An arginine on a strand of the target, an ABM domain-containing protein from Pseudomonadota, stood at the centre of the site. It offered the starting nanobody a charge to pair with, a surface to lean on and a partner for backbone hydrogen bonds.

Target sequence: MARVTIVRYTTKPERADENEALSRAVFSELHEKKPAGIAYGLFKEPDGVSFVHVFVNLAEDSSDAVTELPTFKAFEKSIRERCSTPPTPTRLRADLIDSYGLQ

Starting nanobody: QVQLQESGGGLVQPGGSLRLSCAASGFTVYLEEMYWVRQAPEKGLEWVSTIRPISGTTYYADSVKGRFTVSRDNAKNTLYLQMNSLKPEDAAQYYCAKPKSLLAPEDNIYRGQGTQVTVSS

Here is the predicted structure of the unmutated complex.
Amino acid sequence: MARVTIVRYTTKPERADENEALSRAVFSELHEKKPAGIAYGLFKEPDGVSFVHVFVNLAEDSSDAVTELPTFKAFEKSIRERCSTPPTPTRLRADLIDSYGLQ
Amino acid sequence: QVQLQESGGGLVQPGGSLRLSCAASGFTVYLEEMYWVRQAPEKGLEWVSTIRPISGTTYYADSVKGRFTVSRDNAKNTLYLQMNSLKPEDAAQYYCAKPKSLLAPEDNIYRGQGTQVTVSS
Repeated sequence: MARVTIVRYTTKPERADENEALSRAVFSELHEKKPAGIAYGLFKEPDGVSFVHVFVNLAEDSSDAVTELPTFKAFEKSIRERCSTPPTPTRLRADLIDSYGLQ
Repeated sequence: QVQLQESGGGLVQPGGSLRLSCAASGFTVYLEEMYWVRQAPEKGLEWVSTIRPISGTTYYADSVKGRFTVSRDNAKNTLYLQMNSLKPEDAAQYYCAKPKSLLAPEDNIYRGQGTQVTVSS
């Protein structure tokens, strides 16, 4: 089964640009390293301060291509301090029916 | 640094009760999704219960529903598992756990050393 994680949160208004910059560093590292077996999208809602992470891991074991990235550790280190509504992940397991790219 | 230390295991008779504790440091229990998992000899880890961050909504495996209660004391940064009506099949090493990161799946976890629960007459 695929493992799907959805994370929603709202930053303090003055911390939204920092959250986006830290996030872009994560995606820059992902584009460089190109880890297999994942799909990941990050969205900023129209209010400019609310963010949605959609992460899919197709690995059969408990491994995670993102947890150990230096940029992800940097992003995560202060995320709760950046938020007025802290992150609350939704985690589920599901069989992949199909997928289509966002590019 | 994330640390989890389980305690409160022991030997009980069938039908007995135990309360497990999980002292946590390096993170705030209230803000994390926390789990209890267990491992019987020669078996894999079995999920027992979840408590959601903030809301504190709880979920239980069918095998323990109605008998076990997960809770937390946010002032002490501690997670608890109240186990009532214990059965021989509940005998296991019990661990508290949290996901390694926001994006980690629920089976990619930090856990403590565990505490042993033995159920025998």

Every structure and effect described here came from a computational prediction, not from measurement. Residues are numbered sequentially along each chain, without an antibody scheme.

That arginine, R91, formed a salt bridge with E33 in the binder's CDR1 and hydrogen bonds with the CDR3 backbone at S101, L102 and A104. The binder's L102 and L103 lay against largely hydrophobic surface, while its acidic residues paired with target R80 and R93. Each step began from the best design so far, and mutations were carried forward only where stated.

The first step was P53S+A104K+E106D. In the binder, P53 of CDR2 had touched target T88, A104 had bonded to R91, and E106 had paired with R93. Predicted affinity fell steeply, and the model found no reliable binding arrangement. The long, charged lysine may have crowded CDR3, but its effect could not be separated from the others.

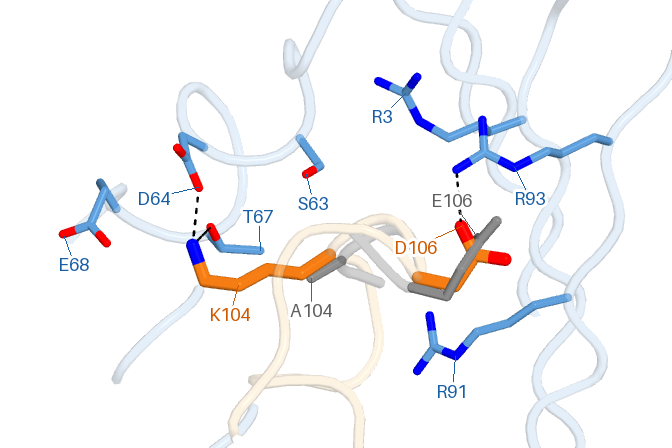
Binder mutations A104K+E106D near target D64, R91 and R93, with old side chains gray, new ones orange and target residues blue. These views use one predicted model apiece and draw its polar contacts as dashes; the description keeps to bonds found in a majority of the models.

L102K replaced a leucine that rested against target E76, I79, P87 and P89, its backbone bonded to E76 and R91. The variant came out far behind in the prediction, with no dependable pose. Burying a charge among mostly nonpolar neighbours was the likely cost.

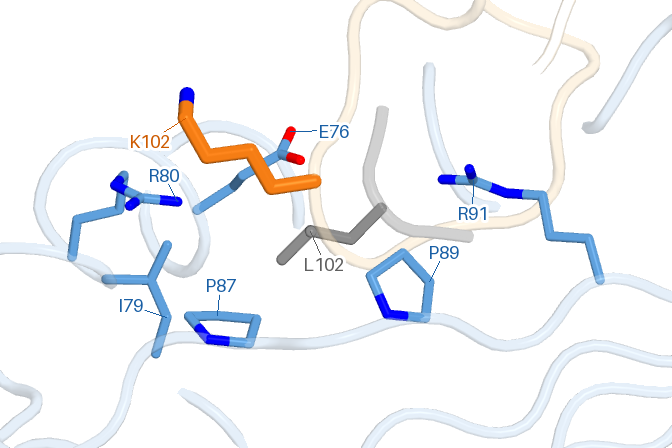
Binder mutation L102K among target E76, I79, P87 and P89.

S101K altered the preceding residue, which touched target T67 and bonded through its backbone to R91. By the model, this design was much less likely to bind. It could not be placed with confidence, perhaps because lysine needed more room than the target's helix allowed.

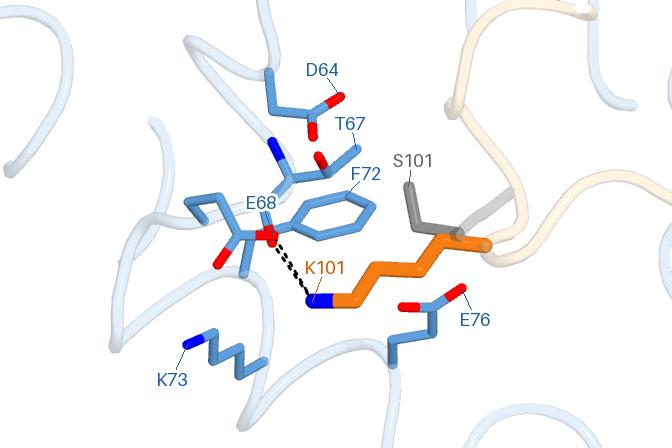
Binder mutation S101K beside target T67, F72 and E76.

In L103W+N108E, the binder's leucine had contacted target Y40, F55 and F72, and its asparagine had bonded to the backbone of target S62. The pair was predicted to be tolerated, without gain. The tryptophan reached target V7, Y9, F72, F75, E76 and I79 and hydrogen-bonded to H53, while binder L102 lost its packing against E76 and I79. The glutamate bonded to the backbone of target S63 but sat near the like charge of D64, so gains and losses may have cancelled.

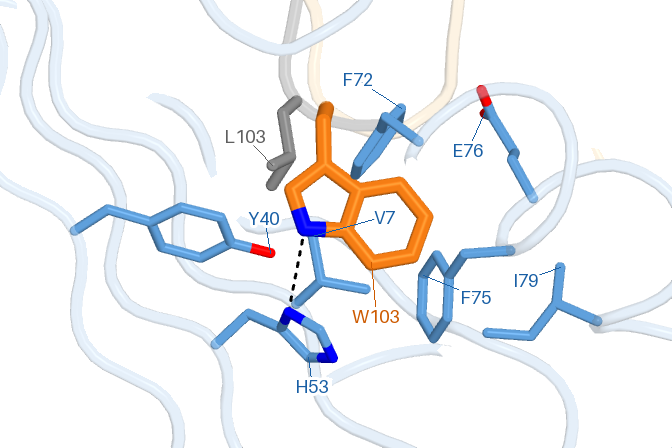
Binder mutation L103W among target V7, Y40, H53 and F72.

Next came L31Y+R52S+A104S. Binder L31 had leaned on target R80, R52 had bonded to the backbone of P89, and A104 to R91. Predicted affinity stayed about level. The tyrosine added contact with target P86 and a backbone bond to R80, and binder S104 gained a bond to target D64. Binder S52 held no lasting contact, a loss that may have offset these additions.

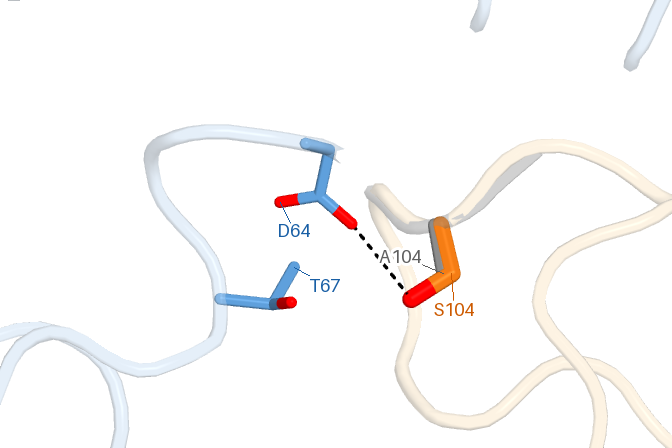
Binder mutation A104S beside target D64 and T67.

L102F put an aromatic ring in place of the leucine lying against target I79, P87 and P89. It scored about level with the starting design. The phenylalanine kept the backbone bonds and the contacts with target I79 and P87, left P89, and reached V7, H53, F72 and F75. The pocket apparently accepted a larger hydrocarbon without rewarding it.

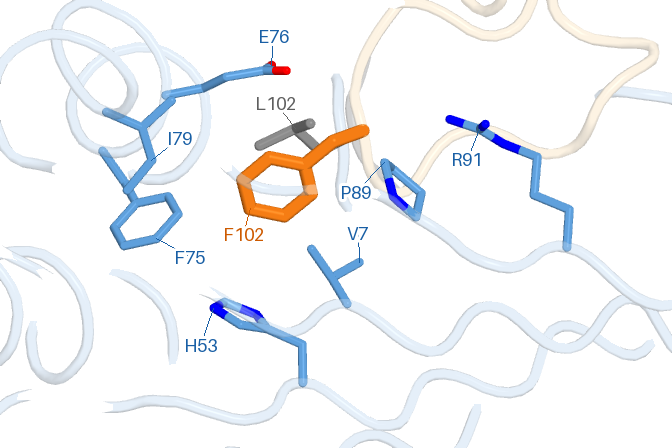
Binder mutation L102F among target V7, H53, F75 and I79.

L102E+P105H changed the same leucine and a CDR3 proline that rested on target R3. This was predicted to be severely damaging, and no convincing complex emerged. A carboxylate in a nonpolar pocket near target E76 was a plausible cause, though the histidine may have contributed.

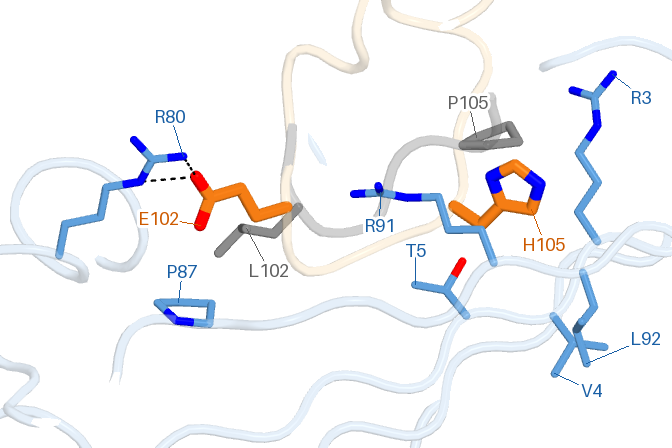
Binder mutations L102E+P105H near target R3, P87 and R91.

S101Y+A104W enlarged two small binder residues whose backbones bonded to target R91. Predicted affinity dropped sharply, leaving the pose uncertain. Either ring could have kept the loop from lying close enough to make those bonds.

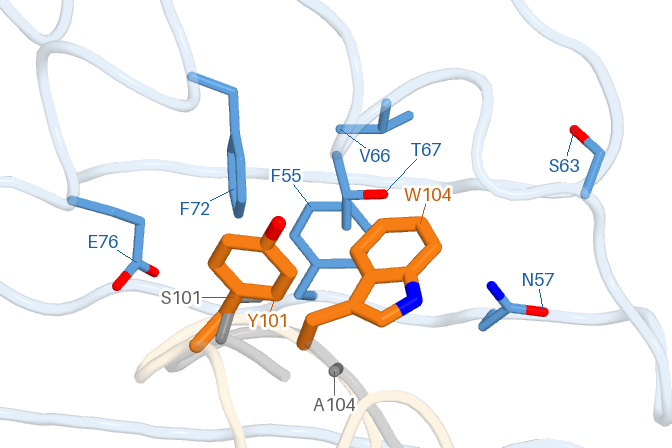
Binder mutations S101Y+A104W near target F55, V66, T67 and F72.

With L102Q, the leucine facing target I79 and P89 became a neutral amide. The design scored far below the start and had no well-defined pose. Since glutamine is close to leucine in size, polarity alone seemed enough to disrupt this position, even without charge.

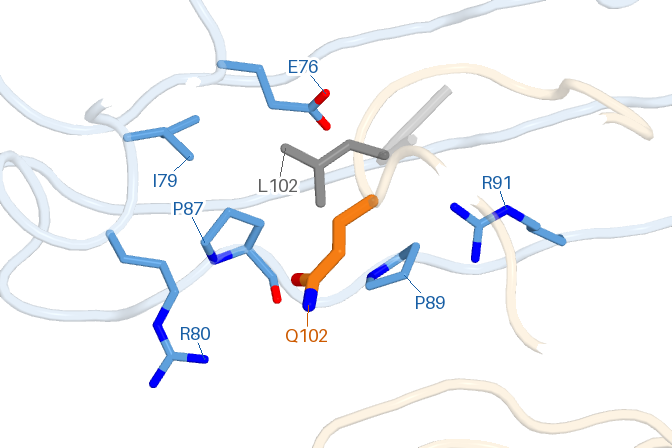
Binder mutation L102Q among target E76, I79, P87 and P89.

S101D+L102Y+A104H replaced each of the binder residues whose backbones bonded to target R91. The prediction put it far behind, with no trustworthy placement. Charge, a buried hydroxyl or added bulk could each have been responsible.

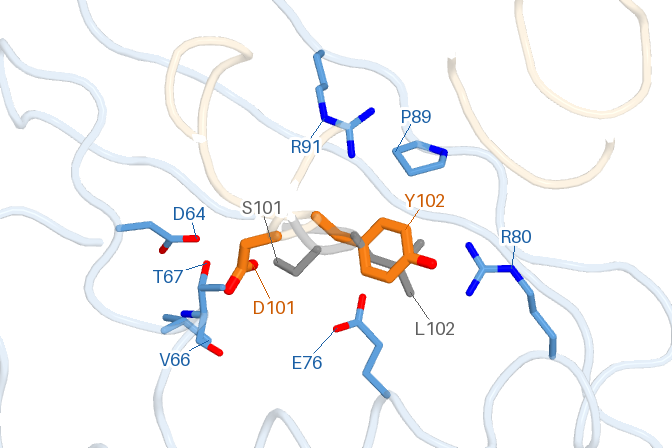
Binder mutations S101D+L102Y, laid onto the earlier design's pose, near target D64, T67, E76 and R91.

A104S was then tried alone, adding a hydroxyl to the alanine bonded to target R91. Predicted affinity rose, and this became the best design so far. The serine kept the backbone bond but did not show the earlier bond to target D64. Binder L102 traded packing against target E76 and I79 for V7, and binder P105 met target S63. The loop may have settled differently, but the serine's own contacts did not explain the gain.

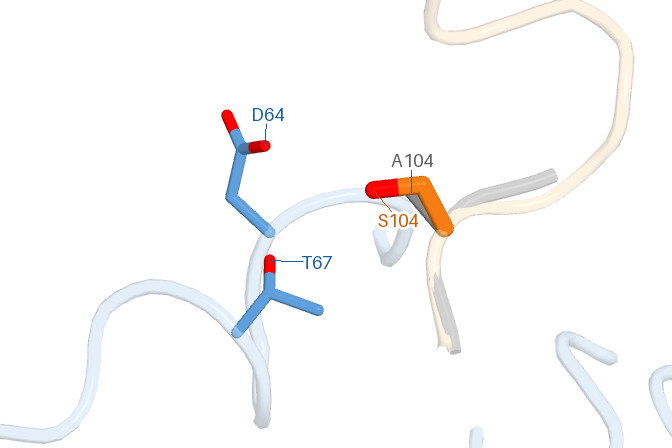
Binder mutation A104S with target D64 and T67.

On that background, L102A shortened the leucine now touching target V7, P87 and P89. The model judged binding much less likely and gave no firm pose. Being nonpolar was apparently insufficient: the side chain also had to fill the space, as leucine and phenylalanine did.

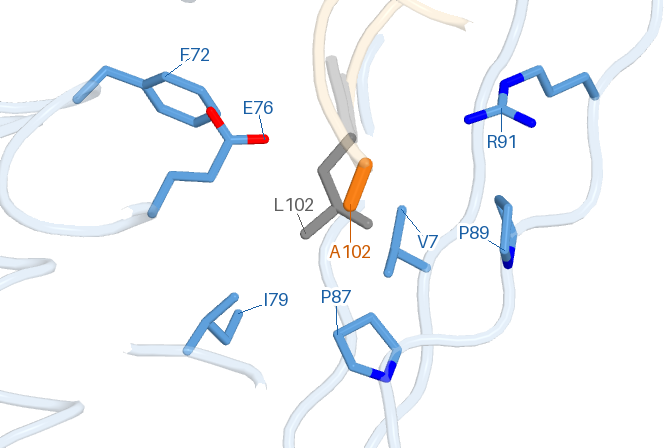
Binder mutation L102A among target V7, I79, P87 and P89.

S104W exchanged the newly adopted serine, bonded through its backbone to target R91, for tryptophan. It scored far below the best design so far, and its contacts could not be reliably assigned. This single mutation suggested a size limit, consistent with the earlier combinations that placed lysine, tryptophan or histidine here.

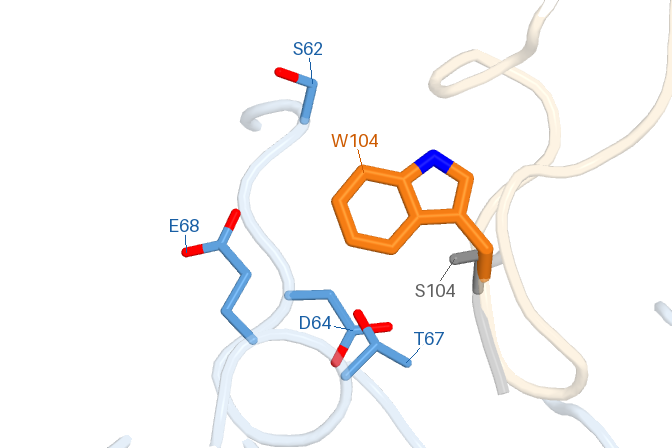
Binder mutation S104W beside target S62, D64, T67 and E68.

L103M+E106D+D107W followed. Binder L103 had sat against target Y40, F55 and F72, E106 had touched R91 and paired with R93, and D107 had paired with R3 and R93. Predicted affinity fell a long way, and the complex was left unresolved. Removing the charge at binder position 107 was a likely cost, although no mutation was isolated.

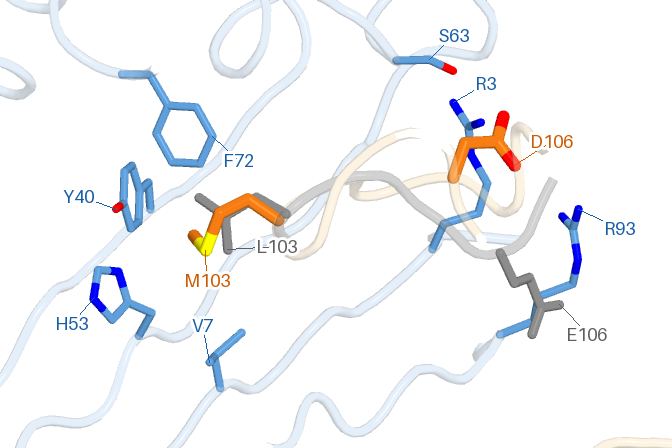
Binder mutations L103M+E106D, laid onto the earlier design's pose, near target Y40, F72 and R93.

L31G+I54G removed the side chains touching target R80 from CDR1 and target P86 from CDR2. The pair came out ahead in the prediction and was carried forward. Binder G31 made a backbone bond to R80, while G54 only grazed P86. Binder Y30 now met P86 and L102 regained target I79, though P105 left target S63. The glycines may have let the loops settle more favourably.

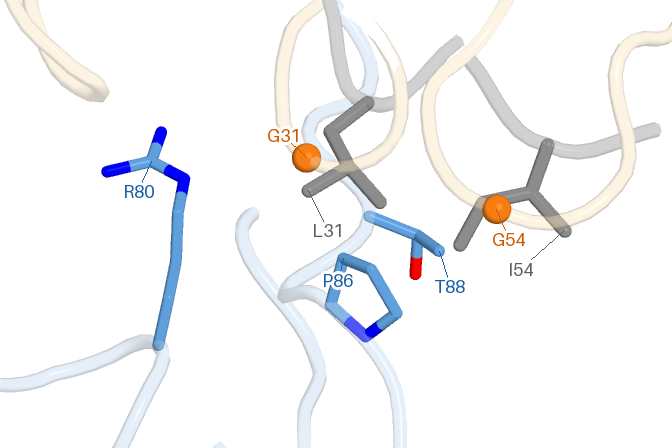
Binder mutations L31G+I54G near target R80, P86 and T88.

P99V changed a CDR3 proline lying against target R91. The mutation was predicted to be damaging. Valine still touched R91, and binder P105 and E106 even gained contacts, so the contacts did not account for the loss. Proline's rigidity may have helped shape the loop.

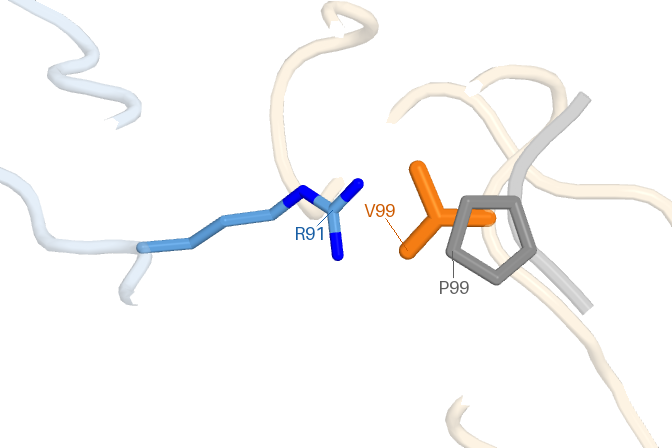
Binder mutation P99V beside target R91.

N108V replaced an asparagine that by then hydrogen-bonded to target D64. The prediction was essentially unchanged. Valine merely brushed target R3, S63 and D64, but among other shifts binder S101 gained a bond to target E76. The asparagine's bond therefore seemed dispensable or easily compensated.

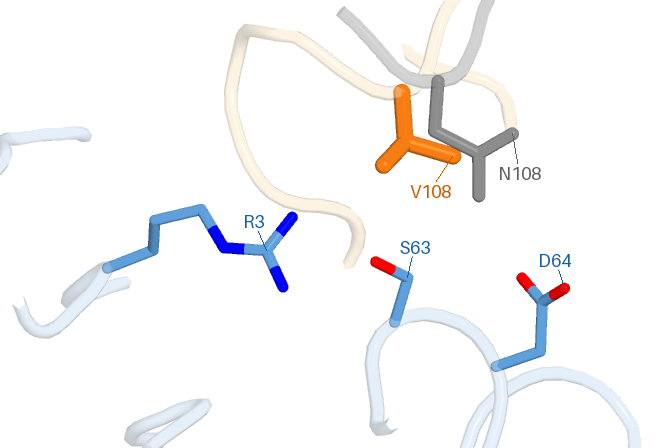
Binder mutation N108V near target R3, S63 and D64.

In CDR1, E32D+Y35D shortened the glutamate paired with target R80 and replaced a tyrosine in faint contact with R91. The design was far less likely to bind, by the model, and lacked a credible pose. The shorter acid may have missed R80, or losing the tyrosine may have unsettled the nanobody's own packing.

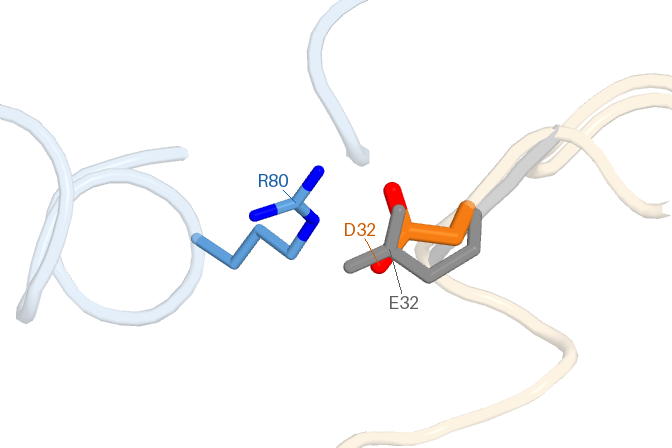
Binder mutation E32D, laid onto the earlier design's pose, beside target R80.

G31W+R52K+E106D touched all three loops. Binder G31 had bonded to target R80, R52 to the backbone of P89, and E106 had paired with R93. The combination was predicted to be advantageous and was kept. The tryptophan gave up the backbone bond but spread across target R80, C83, T85, P86 and P87, while the lysine and aspartate preserved their predecessors' bonds. Binder E33 and P53 took over contact with target P89 from L102, and L103 gained a backbone bond to target T5. The broad aromatic contact was a plausible source of the gain, but was never tested alone.

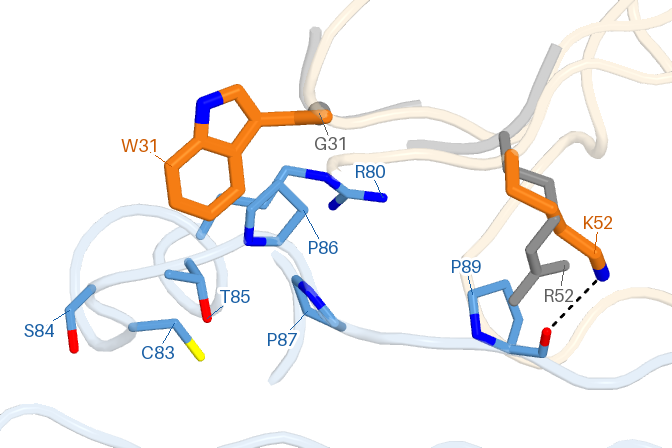
Binder mutations G31W+R52K near target R80, C83, P86, P87 and P89.

That design was the best overall, scoring far above the start with a confidently predicted interface. It carried L31W+R52K+I54G+A104S+E106D.

Final nanobody: QVQLQESGGGLVQPGGSLRLSCAASGFTVYWEEMYWVRQAPEKGLEWVSTIKPGSGTTYYADSVKGRFTVSRDNAKNTLYLQMNSLKPEDAAQYYCAKPKSLLSPDDNIYRGQGTQVTVSS

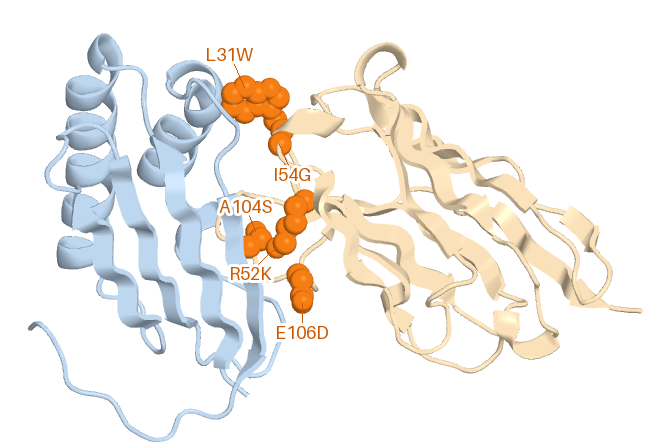
The whole final complex, with the target pale blue, the binder pale orange and side chains that differ from the start as orange spheres.

Against this target, the predictions favoured a CDR3 whose backbone bonded to target R91 at binder positions 101, 102 and 104. Position 102 needed a substantial hydrophobic side chain, leucine or phenylalanine, and 103 accommodated leucine or, in a paired change, tryptophan against the target's aromatic residues. Small residues suited the flanks, with serine at 101 and 104, and proline was preferred to valine at 99.

Around that core, the best designs kept acids at binder positions 32, 33, 106 and 107, facing target R80, R91, R93 and R3. The rim was more permissive: glycine and tryptophan at binder position 31 each appeared in an improved design, and 52, 54 and 108 also accepted change. The predictions most clearly disfavoured charge, polarity or a short side chain at 102 and bulky residues at 101 or 104.